A binder for this site on an S24/S26 family peptidase from Bacillota has to satisfy several kinds of chemistry at once. Greasy side chains on a helix and nearby strands need cover, an extended loop offers backbone groups for hydrogen bonding, and charged residues lie around both.

Target sequence: MINTEKRLIPSDILFSAISKELEENRKATFTVTGMSMYPLLCHGRDQVIVSTCQIEKLHIGDIVLFQTPENRYLLHRITQLKKETFISTGDGNSQRDGEFPFSCIIAQVTSIIRDSKRIECNGLKWNLFSYVWMFLFPIRKVMFKTWFHLRPYIKH

Starting design, a 63-residue minibinder: QDENRAKFVMKDKDGNEVTVTVLSIELAQLPDDPSYAFYFNGIDEKGRPRRLRLINGILELIQ

In silico complex, binder last:
């Protein structure tokens, strides 16, 4: 197999390119993969619609697509907002991702498509689930630690 | 296509310059990593379908 050219893309060029597509199409849709947003978002079941993030309207519980300083792209929930930074956590994770400047945000999830139905990420059911799930974070930590610790002994 | 579309200039394996106009964006999680890869689907200046993959800041022309 012959390799094609690989190019390191500066973050500002990437953000500009994605923002152009989001502004023209208002949204991008992609299938959720992996378990980092379980149980809200399930692999293969759900698609998400993202749009340009308005930082001034951001709330705790919103789900954002963002780039880490290590050039990793994550789709996780904001669990804490500070003056110029946010803290994120995947719904299926027992550990916080870290603290990131708002400039790392590429886009915000506005809707979920599940079974051909569109679920808005600002509705009553959405907000209730988000609040409850974030409130249970300490229990998640213990639950995942216990599950991970016990898993090797109960696999039969 | 729309002049507001994102464009990436890449070189193919033969060293020819290719300008890809993006038509859609896809994300897929990496097999061994919780992070996502971006896939940009588009067309070049000759109308041929092209696909770019972005992993960890590195963009590659894969089609």
């Amino acid at each position: 197999m012959i390799n094609t050219e690989k190019r390191l893309i500066p973050s500002d060029i990437l953000f500009s390119a994605i923002s152009k597509e989001l502004e023209e199409n208002r949204k991008a849709t992609f299938t959720v993969t992996g378990m980092s947003m379980y149980p809200l978002l399930c692999h293969g079941r759900d698609q998400v619609i993202v749009s340009t993030c308005q930082i001034e309207k951001l709330h705790i519980g919103d789900i954002v697509l963002f780039q880490t300083p290590e050039n990793r792209y994550l789709l996780h929930r904001i669990t804490q907002l500070k003056k110029e930074t946010f803290i994120s956590t995947g719904d299926g994770n027992s550990q916080r991702d870290g603290e990131f400047p708002f400039s790392c945000i590429i886009a915000q999830v506005t809707s979920i498509i599940r079974d051909s139905k569109r679920i808005e990420c600002n509705g009553l059911k959405w907000n209730l689930f988000s609040y409850v799930w974030m409130f249970l974070f300490p229990i998640r930590k213990v639950m995942f630690k216990t599950w991970f610790h016990l898993r090797p002994y109960i696999k039969h | 296509q729309d002049e507001n579309r994102a464009k990436f200039v890449m070189k193919d394996k033969d060293g020819n310059e290719v300008t890809v106009t993006v038509l859609s964006i896809e994300l897929a999680q990496l097999p061994d990593d919780p992070s996502y890869a971006f896939y940009f689907n588009g067309i070049d200046e000759k109308g041929r379908p092209r696909r770019l993959r972005l992993i960890n800041g590195i963009l590659e022309l894969i089609q």

All structures and outcomes here are computed, and none reflects a measured affinity. Each round makes one replacement in the template, the best binder design up to that point.

In round 1, after isoleucine 58 to valine, the binder is predicted to hold the target about as tightly as the template does. Both side chains pack against target Lys6 from the binder's fifth strand, so isoleucine's extra carbon seems to add little. Ile58 stays.

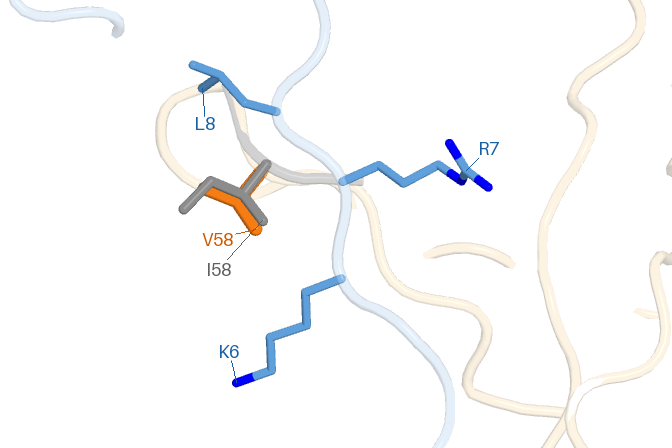
Isoleucine 58 to valine beside target Lys6, Arg7 and Leu8, with the old side chain gray, the new one orange and target residues blue. Here and below, any dashes link polar atoms that lie close in one sampled model; the text counts only contacts that most of the models share.

For round 2, glycine 57 to asparagine, the prediction in a word is better. The loop glycine already forms backbone hydrogen bonds with target Ile9 and Tyr73. Asparagine keeps these, packs on target Asn71, and adds side-chain hydrogen bonds to Ser11, Gln67, Tyr73 and the Ile9 backbone. Its short amide, both donor and acceptor, apparently suits this cluster of polar groups. Asn57 enters the template.

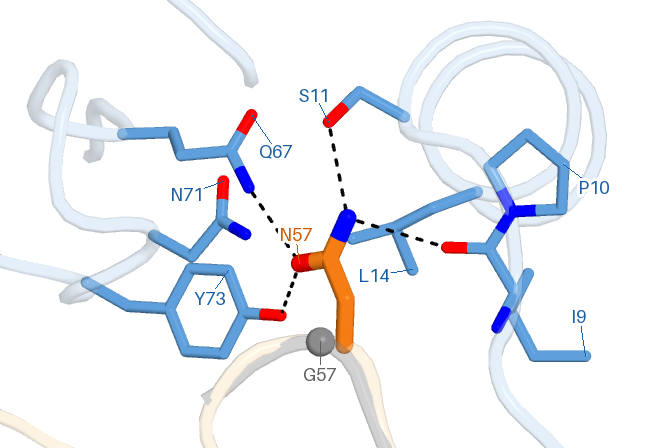
Glycine 57 to asparagine among target Ile9, Ser11, Gln67, Asn71 and Tyr73.

Round 3 changes arginine 5 to tyrosine, and predicted binding is impaired. The loop arginine forms a salt bridge with target Glu21, despite the like charge of target Arg26 nearby. Tyrosine only grazes these residues and Lys20, and binder Gln29 loses its backbone hydrogen bond to target Thr33. The salt bridge is probably worth more than relief from the repulsion. Arg5 stays.

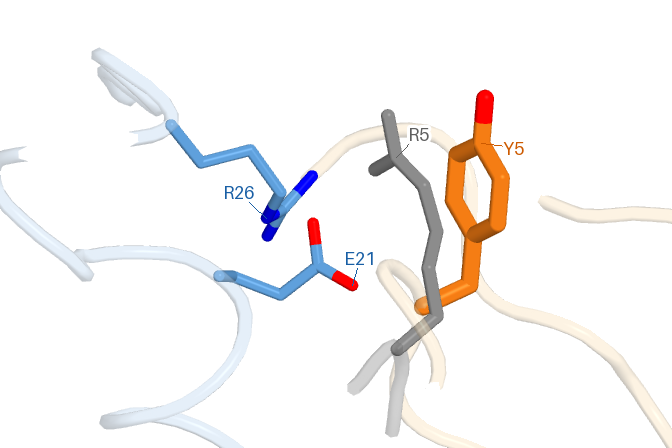
Arginine 5 to tyrosine near target Glu21 and Arg26.

After aspartate 14 to leucine in round 4, the modelled grip on the target matches the template's. The loop aspartate has no lasting contact, and leucine merely brushes target Ile2, presumably burying too little surface to matter. The template is unchanged.

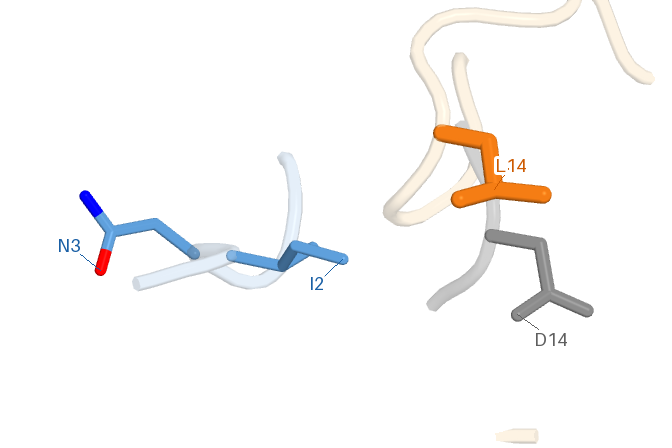
Aspartate 14 to leucine near target Ile2 and Asn3.

The computed verdict on round 5, phenylalanine 40 to tyrosine, is worse. On the third strand, phenylalanine lightly touches target Leu14 and Ile18, whereas tyrosine hydrogen-bonds to the Leu14 backbone. Binder Ile25 and Leu27 gain contacts, but binder Arg5 loses its salt bridge to target Glu21. Accommodating a hydroxyl against this greasy helix may shift the binder at a net cost. Phe40 is retained.

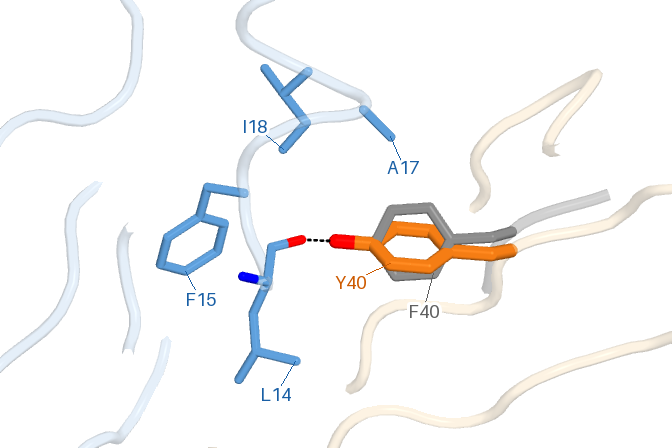
Phenylalanine 40 to tyrosine beside target Leu14, Phe15, Ala17 and Ile18.

Round 6 brings asparagine 57 to glutamine, and what follows is a predicted loss of binding strength. Glutamine cannot be placed with confidence, so its contacts are unknown. One plausible reading is that an extra methylene carries the amide out of register with target Ser11, Gln67 and Tyr73. Asn57 remains.

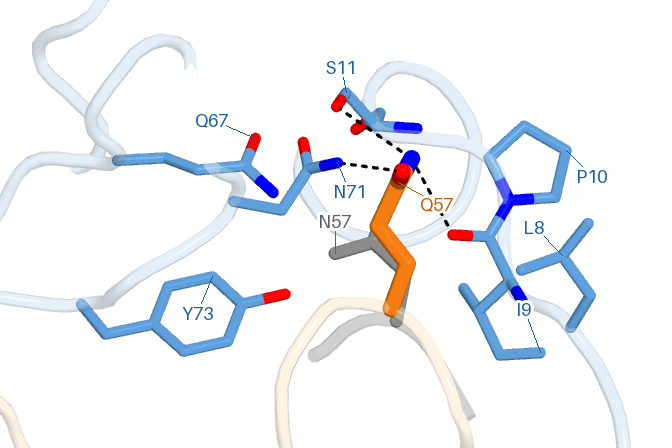
Asparagine 57 to glutamine near target Ile9, Ser11, Gln67, Asn71 and Tyr73.

With leucine 54 to alanine in round 7, the binder is expected to hold on about as well as the template. From the fourth strand, leucine packs on target Leu14 and Tyr73, which alanine hardly reaches. However, binder Phe40 now packs on target Leu14, and binder Ser35 hydrogen-bonds to the target's Tyr73 backbone, possibly making up the loss. The template keeps leucine.

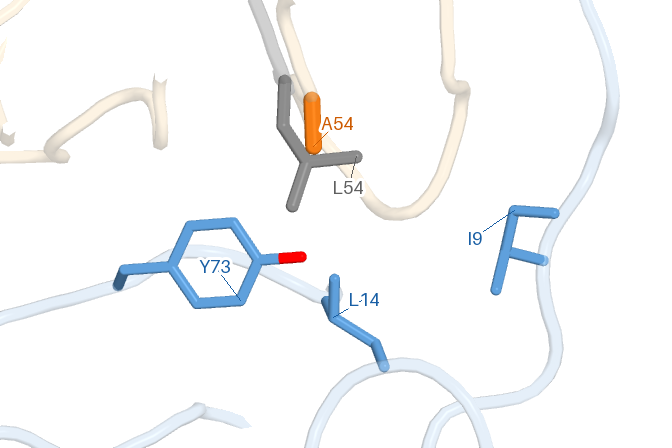
Leucine 54 to alanine facing target Ile9, Leu14 and Tyr73.

Round 8, isoleucine 58 to leucine, comes out neutral in the prediction. The side chain trades packing on target Lys6 for packing on Leu8, while binder Phe8 picks up target Ile9 and binder Lys11 stops packing on target Glu5. Together with the valine result, this suggests that the exact aliphatic shape at 58 matters little. The replacement is not kept.

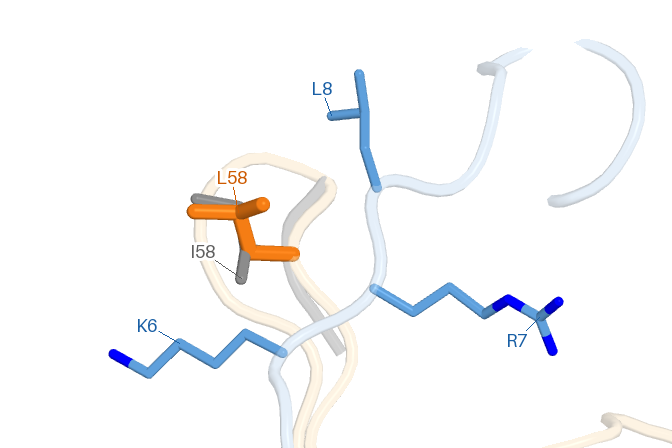
Isoleucine 58 to leucine beside target Lys6, Arg7 and Leu8.

Round 9 changes leucine 61 to glycine, with no net effect on computed binding. Leucine, on the fifth strand, only skims target Thr4 and Glu5, and glycine still skims Glu5. Among other shifts, binder Glu17 gains a salt bridge with target Arg7 as binder Met10 stops packing there. The leucine side chain appears to contribute little, but it stays in the template.

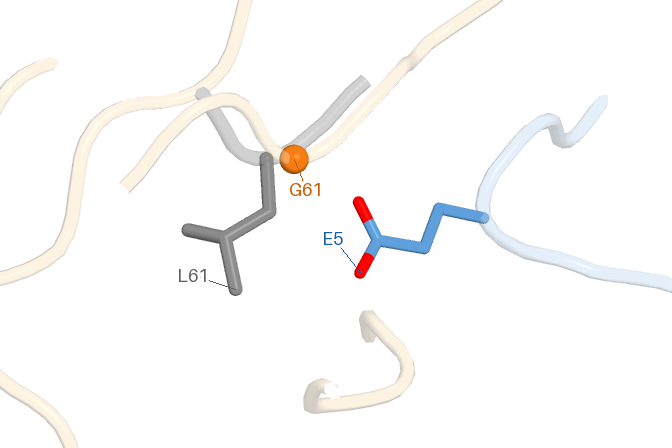
Leucine 61 to glycine near target Glu5.

After isoleucine 25 to phenylalanine in round 10, the binder is predicted to hold the target more tightly than the template does. Isoleucine packs on target Ile18 and Glu21 from the second strand. The ring keeps both and extends to Leu22 and Ala28, likely filling more of the hydrophobic space between the target's helix and strand. Elsewhere, binder Phe8 and Leu54 gain packing on target Ile9, while binder Tyr36 loses packing on target Tyr73. Phe25 is carried forward.

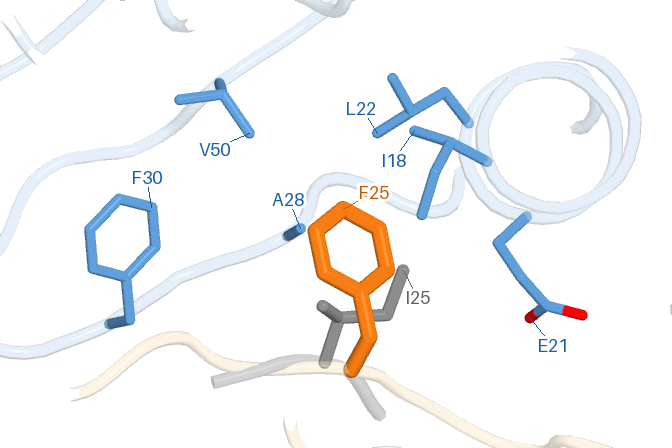
Isoleucine 25 to phenylalanine among target Ile18, Glu21, Leu22, Ala28 and Phe30.

For round 11, lysine 11 to arginine, the modelled result is neutral. Both residues pack on target Glu5 from the first strand, and arginine adds a salt bridge to it. An ion pair at the edge of an interface competes with water, which may be why this one brings no clear benefit. Lys11 stays.

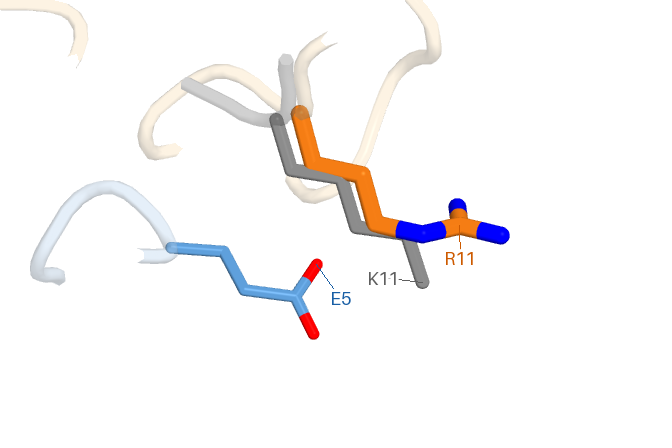
Lysine 11 to arginine beside target Glu5.

Round 12 introduces asparagine 56 to tyrosine, and predicted binding weakens. The loop asparagine lies lightly against target Glu70 through Tyr73. Tyrosine packs on Asn71 and Arg72, and binder Ser35 and Tyr36 gain contacts with target Tyr73. These gains do not explain the decline, though a bulky residue might strain the turn that holds binder Asn57. Asn56 is retained.

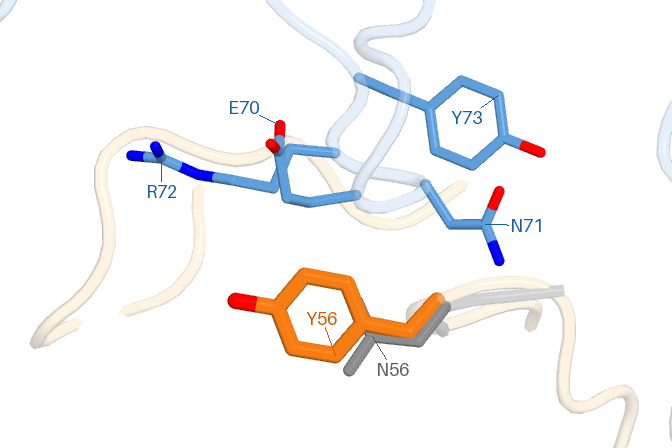
Asparagine 56 to tyrosine next to target Glu70, Asn71, Arg72 and Tyr73.

After serine 35 to tyrosine in round 13, expected binding is about as tight as the template's. The loop serine packs on target Arg72. Tyrosine also reaches Leu74, and binder Asn56 gains a hydrogen bond to target Arg72. The loop evidently has room for a ring but seems to profit little from it, and Ser35 stays.

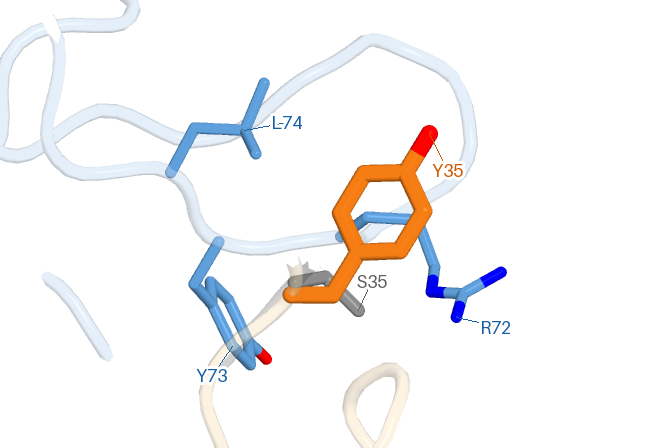
Serine 35 to tyrosine beside target Arg72, Tyr73 and Leu74.

The prediction for round 14, leucine 23 to methionine, is again neutral. Either side chain makes only glancing contact with target Glu21 from the second strand, so methionine's flexibility probably finds nothing to exploit. The template is unchanged.

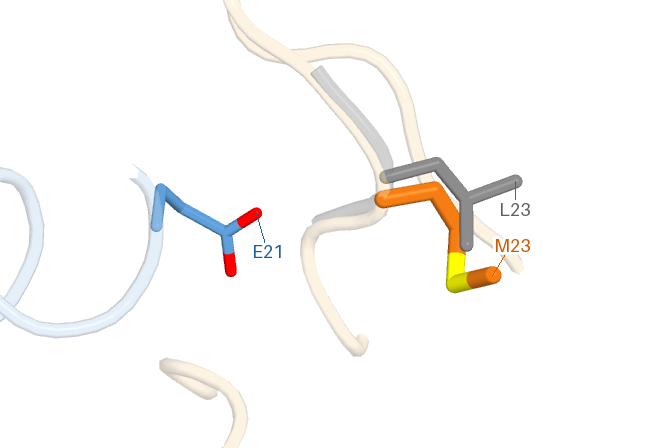
Leucine 23 to methionine near target Glu21.

Round 15 changes leucine 54 to valine, and computed binding is enhanced. Valine packs on the same target residues as leucine now does: Ile9, Leu14 and Tyr73. The difference lies in its neighbours, as binder Phe38 gains target Leu14 and binder Phe40 gains Leu14 and Ala17, although binder Phe8 lets go of target Ile9. Valine may be small enough to let the target helix settle closer while keeping the packing that alanine gave up on an earlier template. Val54 is adopted.

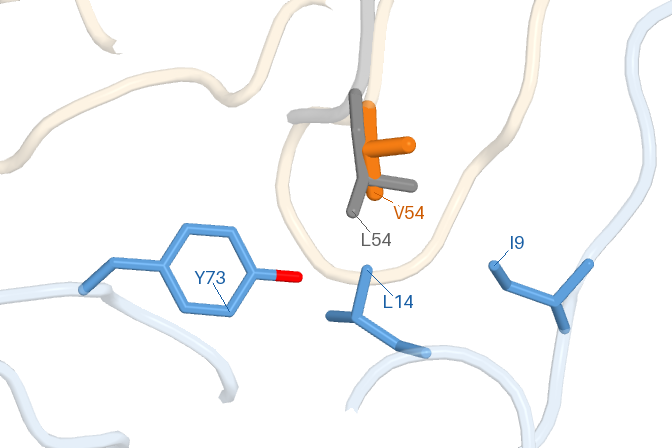
Leucine 54 to valine facing target Ile9, Leu14 and Tyr73.

After phenylalanine 38 to isoleucine in round 16, the modelled hold on the target is tighter than the template's. On the third strand, the ring packs on target Leu14, Ile18, Leu65, Tyr73 and Ile106. Isoleucine keeps only Leu14, Ile18 and Tyr73, so the contacts alone do not account for the gain. A smaller, beta-branched side chain may ease crowding and suit the strand. Ile38 joins the template.

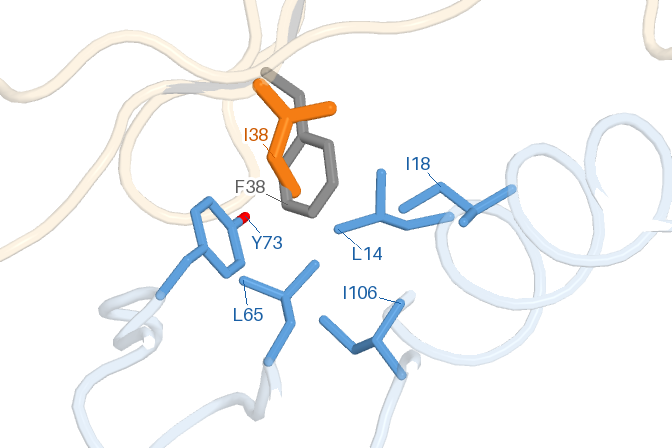
Phenylalanine 38 to isoleucine among target Leu14, Ile18, Leu65, Tyr73 and Ile106.

For round 17, phenylalanine 8 to tyrosine, the prediction is far worse. Phenylalanine packs from the first strand onto target Ala17. Tyrosine packs on target Ile9 instead, and binder Val54 loses its own contact with Ile9. The hydroxyl may be poorly tolerated against the nonpolar helix face, displacing the ring, though these shifts only partly explain so large a drop. Phe8 stays.

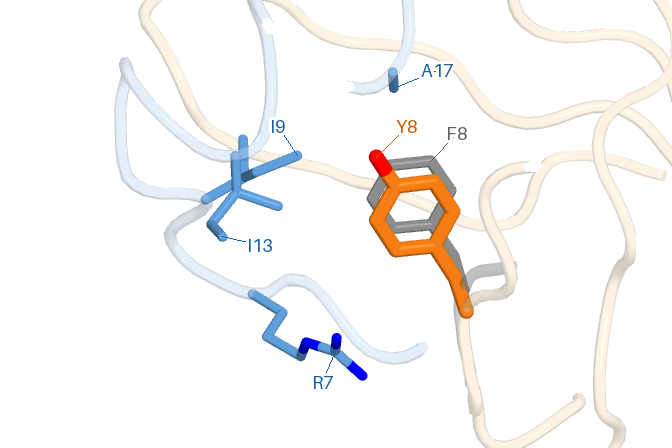
Phenylalanine 8 to tyrosine near target Arg7, Ile9, Ile13 and Ala17.

The best design overall is the template from round 16, which combines glycine 57 to asparagine, isoleucine 25 to phenylalanine, leucine 54 to valine and phenylalanine 38 to isoleucine. It is predicted to bind far better than the starting design, and its interface is modelled with confidence.

Final sequence: QDENRAKFVMKDKDGNEVTVTVLSFELAQLPDDPSYAIYFNGIDEKGRPRRLRVINNILELIQ

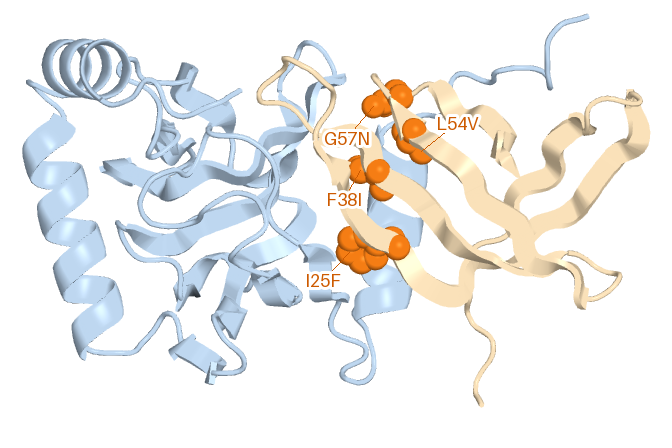
The whole final complex, with the target pale blue, the binder pale orange and the side chains that differ from the start shown as orange spheres.

For this target, the predictions favor a hydrophobic binder face with side chains sized to each position. That means phenylalanine at 25 to reach target Leu22 and Ala28, and phenylalanines at 8 and 40 against the helix around Ala17. Against target Leu14 and Tyr73, the more compact Ile38 and Val54 are preferred. Binder Leu27 extends this face to target Phe30 and Leu65, though it is never varied.

The favored polar anchors on the binder are Asn57, with its amide among target Ser11, Gln67 and Tyr73, and Arg5, paired with target Glu21. They work alongside backbone hydrogen bonds from binder Val9 and Leu59 to target Arg7, and from binder Tyr36 to target Tyr73. The replacements tried at binder positions 11, 14, 23, 35, 58 and 61 make little predicted difference. The predictions argue against lengthening the amide at 57, giving up the arginine at 5, placing tyrosine at 56, and adding a hydroxyl to the ring at 40 or, above all, at 8.